Shaping an antibody Fv against a bacterial EIIB protein

The target is PTS system fructose-like EIIB component 1 from Escherichia coli O157:H7: MSKKLIALCACPMGLAHTFMAAQALEEAAVEAGYEVKIETQGADGIQNRLTAQDIAEATIIIHSVAVTPEDNERFESRDVYEITLQDAIKNAAGIIKEIEEMIASEQQ

The starting antibody Fv is: VH: EVQLVESGGGLVQPGRSLRLSCTASGFTSKFYIFSWVRQAPGKGLEWVAEIIIYSDSQHTEYAESVKGRFTISRDDSKSIVYLQMNSLRTEDTALYYCTRLDSAYTEDDDDFYFYIDVWGKGTTVTVSS VL: DIQMTQSPSSVSASVGDRVTITCRASQSIGKELNWYQQKPGKAPKLLIYAASSLQSGVPSRFSGSGSGTDFTLTISSLQPEDFASYFCQQWDGTRQTFGGGTKVEME

Predicted structure:
């Protein structure tokens, strides 16, 4: 199975912070060796929407959000790691590493 | 180092169109914010338009004085930002700067603040009969 | 849109003078306020961001203060190279607004 990270970024504060969080997560995930897809939600609606296949195939699912995402029921069957937009922007690489460690410890 | 070079200014009659170009170099991020800021002769700075970009997604905003007449856009390579100016008026006469916004984190507020960190030299648009 | 009222529109000063420039926002903008310097025939450059944070390479005689609606740029001891125009600017994550500018001239 491919190593895939998906994320959803959503914020009422405007698209600059949302896009900045998305870019930080993408860069960190690519550096960690993941195939990446990131959905954004904001004033212009949903961009780059995550499909059921994306959600089923993902190794890691991150919500970097300040609000409950639209169509959140898509994720009901999956473990989702919720972080703030600020944490994504400041420390995406560290967060991904922590999630990997949690997943590894659960498999032991 | 990011550098911005504007082109496409000139003398045009009211009601006509011009397209300004801003060529960016030294630019490597998938997230960026460009804007156009103009300055009429002997006057202050006036924001015109901005484009906020992440990968294939974008968001644009316009000053009310130009909304419906001006369009900010980018090419597919993301190395050029355009300002399409339609239905030009004499009050659009100005030096047009291409600008890039950047951000800095402040620990005291645990937040990110945005500012213009790069200005081009500008391109002059003169709208006159 | 947020209106930025900058004052004075001009000031005559001598080298060594303390110069104070103010901006008032029409609504609270927290600390989302920047200051730019523009010399004749040149593009503006950033002096201060986030109301009070001094940009790298800017002399310490420049300082900014304020939050909410009232903001001040201070030049503690004016130097010959400080004769220029100064602009405040606000960006709220979508839209930008500049103050009207202040021209600092030799007396």
């Amino acid at each position: 199975m491919s190593k895939k990270l998906i994320a959803l970024c959503a914020c009422p504060m405007g698209l600059a912070h949302t896009f900045m969080a998305a870019q930080a997560l993408e860069e960190a995930a690519v550096e960690a060796g993941y195939e990446v897809k990131i959905e954004t939600q904001g004033a212009d609606g949903i961009q780059n929407r995550l499909t059921a296949q994306d959600i089923a195939e993902a190794t890691i699912i991150i919500h970097s959000v300040a609000v409950t995402p639209e169509d959140n029921e898509r994720f009901e069957s999956r473990d989702v790691y919720e972080i703030t937009l600020q944490d994504a922007i400041k420390n995406a690489a560290g967060i991904i590493k922590e999630i990997e460690e949690m997943i590894a410890s659960e498999q032991q | 180092e990011v550098q911005l070079v504007e082109s496409g200014g000139g003398l045009v009659q009211p009601g006509r169109s011009l397209r300004l170009s801003c060529t960016a170099s030294g630019f490597t991020s998938k997230f960026y914010i460009f804007s156009w800021v103009r300055q009429a002769p002997g006057k202050g700075l006036e924001w015109v338009a901005e484009i906020i970009i992440y990968s294939d997604s974008q968001h644009t905003e316009y000053a009310e004085s130009v909304k419906g007449r001006f369009t900010i856009s980018r090419d597919d390579s993301k190395s050029i930002v355009y300002l399409q100016m339609n239905s030009l008026r004499t009050e659009d006469t100005a030096l047009y700067y291409c600008t890039r916004l950047d951000s800095a984190y402040t620990e005291d507020d645990d937040d990110f603040y945005f500012y213009i960190d790069v200005w081009g030299k500008g391109t002059t648009v003169t709208v006159s009969s | 849109d947020i209106q930025m009222t900058q004052s004075p529109s001009s000031v005559s000063a001598s080298v060594g003078d303390r110069v104070t420039i103010t901006c008032r926002a029409s609504q609270s903008i927290g600390k989302e306020l920047n200051w730019y310097q523009q010399k004749p025939g040149k593009a503006p450059k950033l002096l201060i961001y986030a109301a009070s944070s001094l940009q790298s390479g800017v002399p310490s005689r420049f300082s900014g203060s304020g939050s909410g609606t009232d903001f001040t740029l201070t030049i503690s001891s004016l130097q010959p190279e400080d004769f220029a125009s100064y602009f405040c600017q606000q960006w709220d994550g979508t839209r930008q607004t500049f103050g009207g500018g202040t021209k600092v001239e030799m007396e």

HC and LC mark the binder's heavy and light chains, each numbered sequentially rather than by an antibody scheme. All structures and binding outcomes here are computed; none is measured.

The site is mostly helical. Target L15, A16, F19 and M20 form a hydrophobic patch, with polar Q23, E26, D44 and K90 nearby. The heavy-chain loops supply most of the starting contacts. Each variant is made from, and compared with, the best design so far.

1. True or false: HC F31→D with LC G93→W changes binding very little. Result: False; predicted binding deteriorates sharply. HC F31, in CDR-H1, lies against target A16, F19, M20 and Q23, while LC G93, in CDR-L3, has no lasting contact. The variant cannot be placed reliably, so its contacts are unknown. A charge on that hydrophobic patch is plausibly costly, but the bulky tryptophan may share the blame.

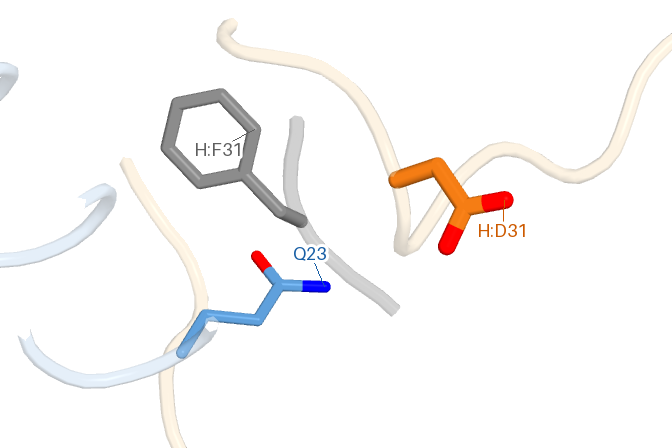
HC F31→D near target Q23, with the old binder overlaid on the new pose (old side chain gray, new orange, target blue). Here and below, any dashes link polar atoms that lie close in one sampled model; only those that persist from model to model count as bonds in the text.

2. Does the variant with HC F112→D and F114→H hold the target more tightly? Result: Seemingly not; its modelled grip loosens. Between them, these CDR-H3 phenylalanines cover target A16, M20, I89 and K90. HC D112 instead hydrogen-bonds to target H17, and HC H114 only grazes A16 and M20. The salt bridge from HC D110 to target K90 also disappears. The polar gain apparently cannot repay the lost hydrophobic packing.

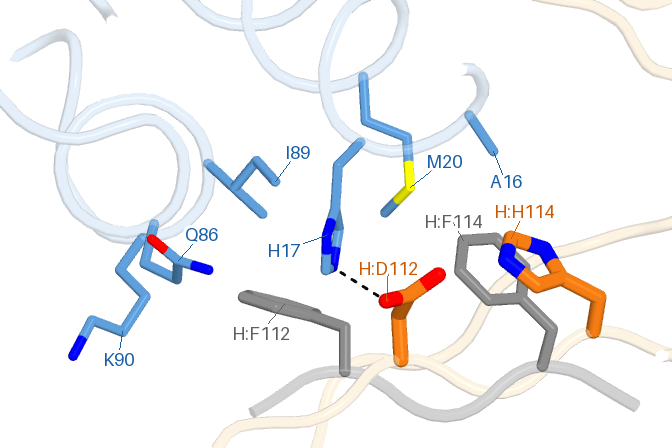
HC F112→D and F114→H with target A16, H17, M20, I89 and K90.

3. Would HC I53→M with S57→I hurt the binder's grip? Result: No, binding is expected to hold steady. In CDR-H2, HC residue 53 only brushes target F19 before and after. HC I57 keeps serine's contact with F19 and adds target Q47, but the pair brings no clear benefit and is not kept.

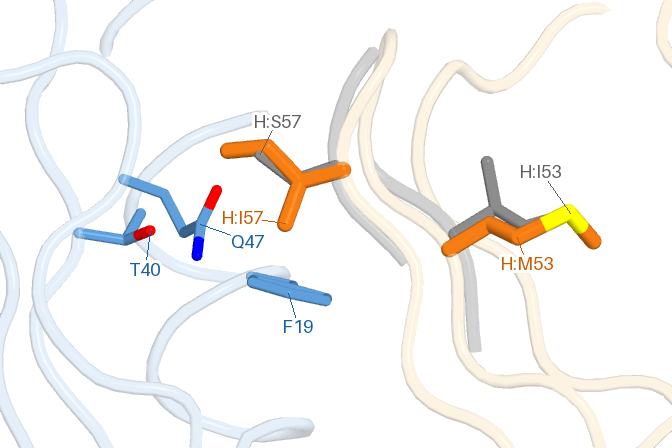
HC S57→I and I53→M with target F19, T40 and Q47.

4. How would HC F31→M with I52→M change the interaction? Result: The prediction is that it would hardly change. HC M31 covers the same residues as phenylalanine and adds a backbone hydrogen bond to target Q23. HC M52, in CDR-H2, extends from target F19 to L15 and A16, while HC F112 loses target K90. Flexible, nonpolar methionine seems an adequate substitute on this patch, but neither swap is kept.

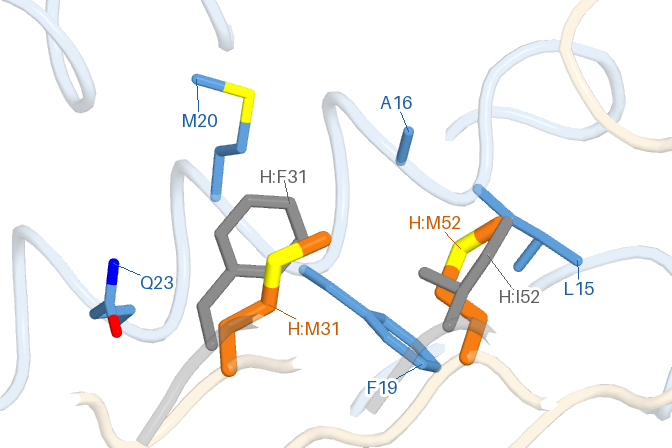
HC F31→M and I52→M with target L15, A16, F19, M20 and Q23.

5. After HC D110→W, does the binder bind more or less avidly? Result: Apparently neither; computed binding looks unchanged. This CDR-H3 position trades its salt bridge with target K90 for a backbone hydrogen bond to it, and HC K30 and F31 gain backbone bonds to target Q23. Either these compensate or the bridge is worth little. The starting design stays.

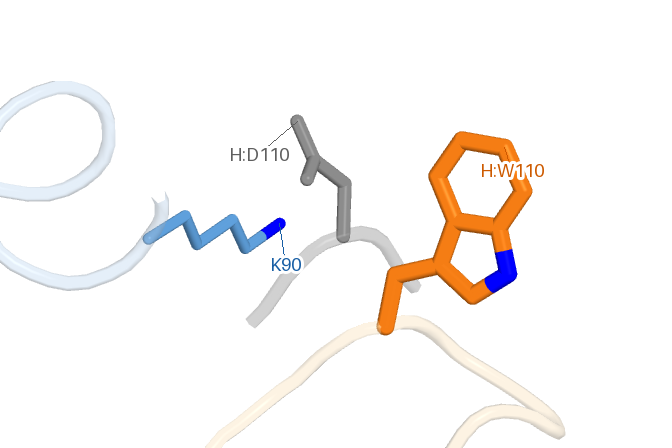
HC D110→W beside target K90.

6. Would HC Y54→P with S57→G count as affinity maturation? Result: No, predicted affinity erodes severely. HC Y54, in CDR-H2, rests on target F19, A22 and Q23 and hydrogen-bonds to E26. Proline retains only F19, and HC G57 has no stable contact. Target E26 also loses its bridge to HC K30 and sits near the like-charged HC D56. Besides removing packing, proline and glycine may reshape the loop.

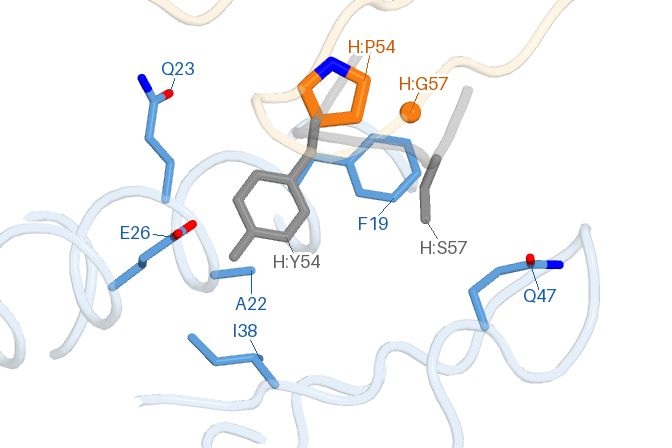
HC Y54→P and S57→G with target F19, A22, Q23 and E26.

7. True or false: HC K30→S with D111→E changes binding very little. Result: Probably false; predicted binding seems to deteriorate, though this is uncertain. In CDR-H1, HC K30 forms a salt bridge with target E26, which short, neutral serine scarcely reaches. In CDR-H3, the longer HC E111 turns a marginal contact with target Q86 into a hydrogen bond. The swaps' effects cannot be separated.

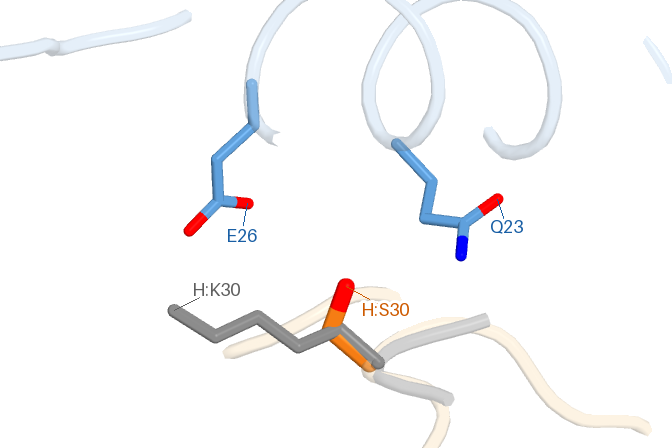
HC K30→S with target Q23 and E26.

8. Does the variant with HC S57→G and D111→E hold on more tightly? Result: Seemingly not; its predicted grip loosens greatly. HC E111 again bonds to target Q86, while HC G57 gives up serine's contact with target F19. Both variants containing this glycine fare very badly, suggesting that CDR-H2 needs a side chain here for packing or stiffness. The glutamate may also contribute.

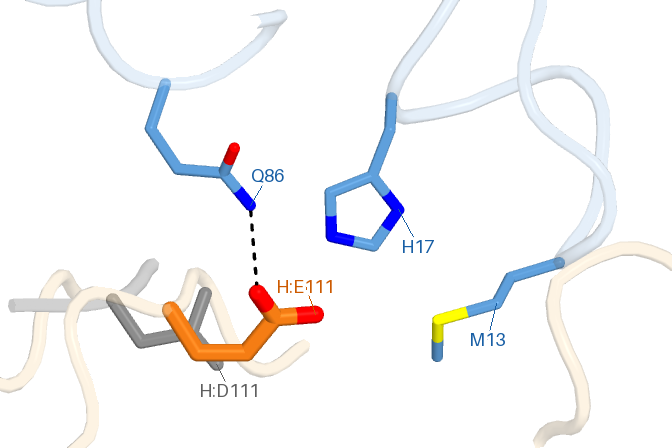
HC D111→E with target M13, H17 and Q86.

9. Would HC Y54→W hurt the binder's grip? Result: No, it is predicted to improve it. Tryptophan keeps tyrosine's packing against target F19, A22 and Q23 and spreads onto E26, I38 and T40. Its hydrogen bond goes to Q23 instead of E26. The larger ring probably helps by spanning the helix and the neighbouring strand. This becomes the best design so far.

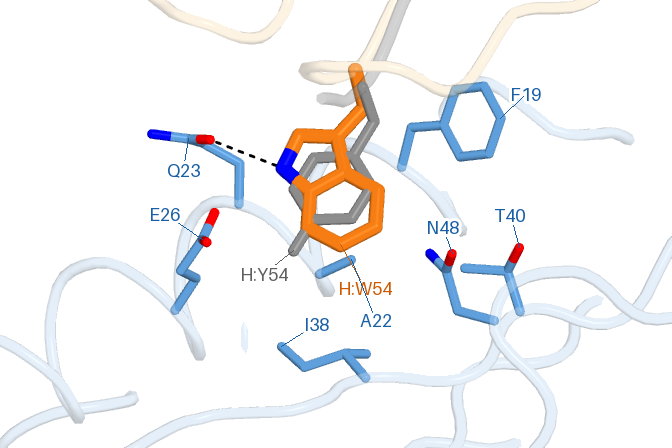
HC Y54→W with target F19, A22, Q23, E26, I38 and T40.

10. How would HC K30→Q with I52→E change the interaction? Result: It is expected to weaken it greatly. HC Q30 cannot keep the salt bridge to target E26. HC I52 sits against target A16 and F19; glutamate bonds to the A16 backbone but brings a charge beside the F19 ring. Partly burying that charge is a likely cost. HC W54 also loses its bond to target Q23, and HC Y105 leaves target K90.

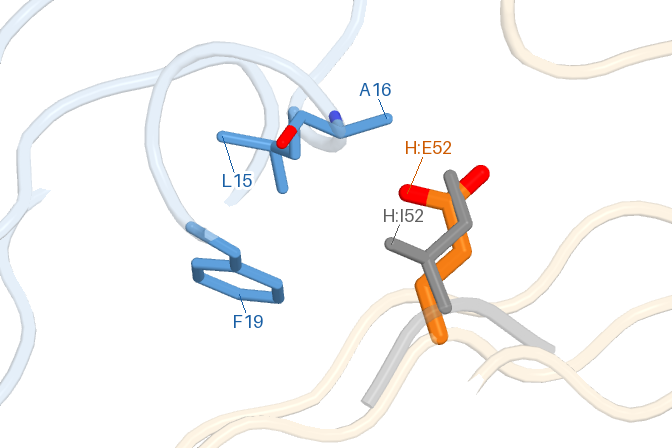
HC I52→E with target L15, A16 and F19.

11. After HC I53→T and S57→L, does the binder bind more or less avidly? Result: Slightly more avidly, as modelled. HC residue 53 still only skims target F19. HC S57, which in the best design so far touches F19 and hydrogen-bonds to target Q47, gives way to a leucine that nestles against both. That packing may help, although isoleucine made similar contacts in variant 3 without a gain. Both swaps carry forward.

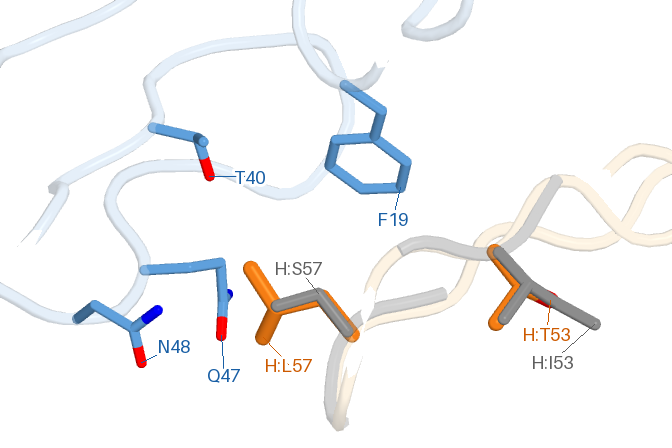
HC S57→L and I53→T with target F19, T40, Q47 and N48.

12. Would HC K30→T with H59→W be an affinity-maturing change? Result: No, computed affinity erodes. HC H59, in CDR-H2, touches target L15 and hydrogen-bonds to D44. Tryptophan touches both and adds target A43 but drops the hydrogen bond, while HC T30 loses the bridge to target E26. Extra bulk apparently does not offset the polar losses, and neither swap is kept.

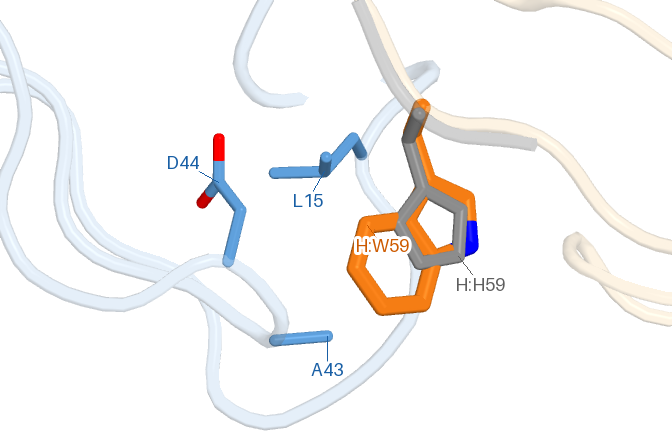
HC H59→W with target L15, A43 and D44.

13. True or false: HC T53→V with S103→A leaves binding unchanged. Result: False; predicted binding improves slightly. HC V53 remains at the fringe of target F19, and HC A103, in CDR-H3, meets target M20 as serine did. HC W54 regains target T40, lost in variant 11. Alanine may suit the nonpolar methionine better, but the contacts do not single out either swap. Both carry forward.

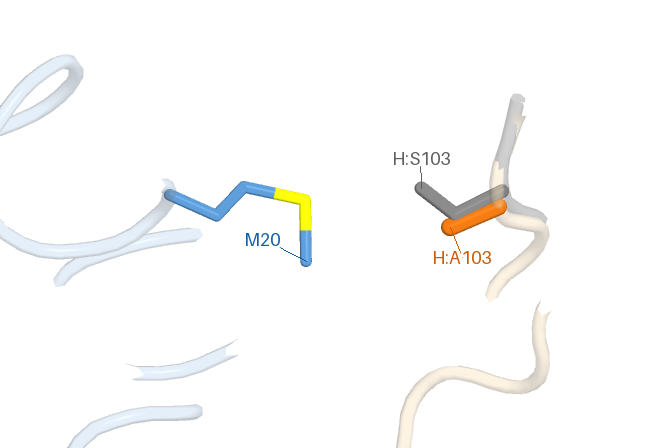
HC S103→A beside target M20.

14. Does the variant with HC K30→G and W54→Y hold on more tightly? Result: Seemingly not; its modelled grip stays similar. Glycine gives up the salt bridge to target E26. Tyrosine loses target I38 and T40 and hydrogen-bonds to E26 instead of Q23, perhaps standing in for the lysine. Given variant 9, the contacts do not fully explain the tie. Neither swap is kept.

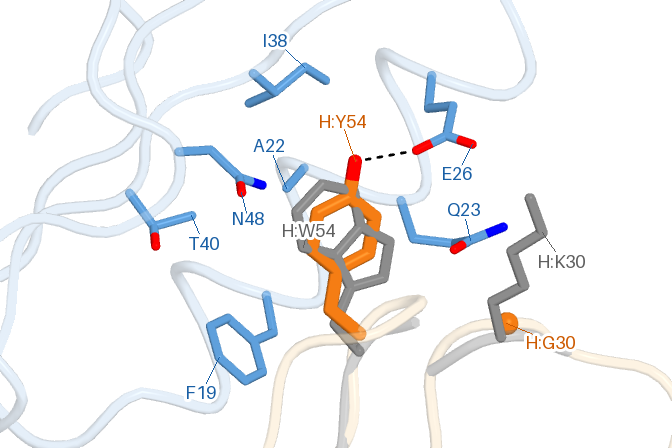
HC W54→Y and K30→G with target F19, Q23, E26, I38 and T40.

The best design overall is variant 13, carrying HC I53→V, Y54→W, S57→L and S103→A. It has a confidently modelled interface and is predicted to bind far better than the start.

Its sequence is: VH: EVQLVESGGGLVQPGRSLRLSCTASGFTSKFYIFSWVRQAPGKGLEWVAEIIVWSDLQHTEYAESVKGRFTISRDDSKSIVYLQMNSLRTEDTALYYCTRLDAAYTEDDDDFYFYIDVWGKGTTVTVSS VL: DIQMTQSPSSVSASVGDRVTITCRASQSIGKELNWYQQKPGKAPKLLIYAASSLQSGVPSRFSGSGSGTDFTLTISSLQPEDFASYFCQQWDGTRQTFGGGTKVEME

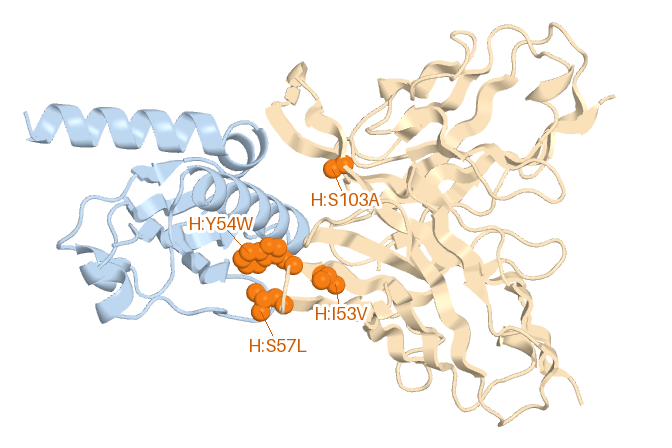
The final complex, with the target pale blue, the binder pale orange and side chains that differ from the start as orange spheres.

What does this target want? The predictions favor nonpolar cover over target A16, F19 and M20: phenylalanine or methionine at HC 31, isoleucine or methionine at HC 52, and phenylalanines at HC 112 and 114. They favor an aromatic at HC 54, where tryptophan gives the only gain traced to a single swap. HC L57 and A103 accompany smaller gains, each alongside a change at HC 53.

At the polar rim, the favored design pairs HC H59 with target D44, HC K30 with target E26 and HC D110 with target K90, though each salt bridge is lost in one variant without a predicted penalty. The paired swaps argue against acidic residues at HC 31, 52 and 112, and against proline at HC 54 or glycine at HC 57.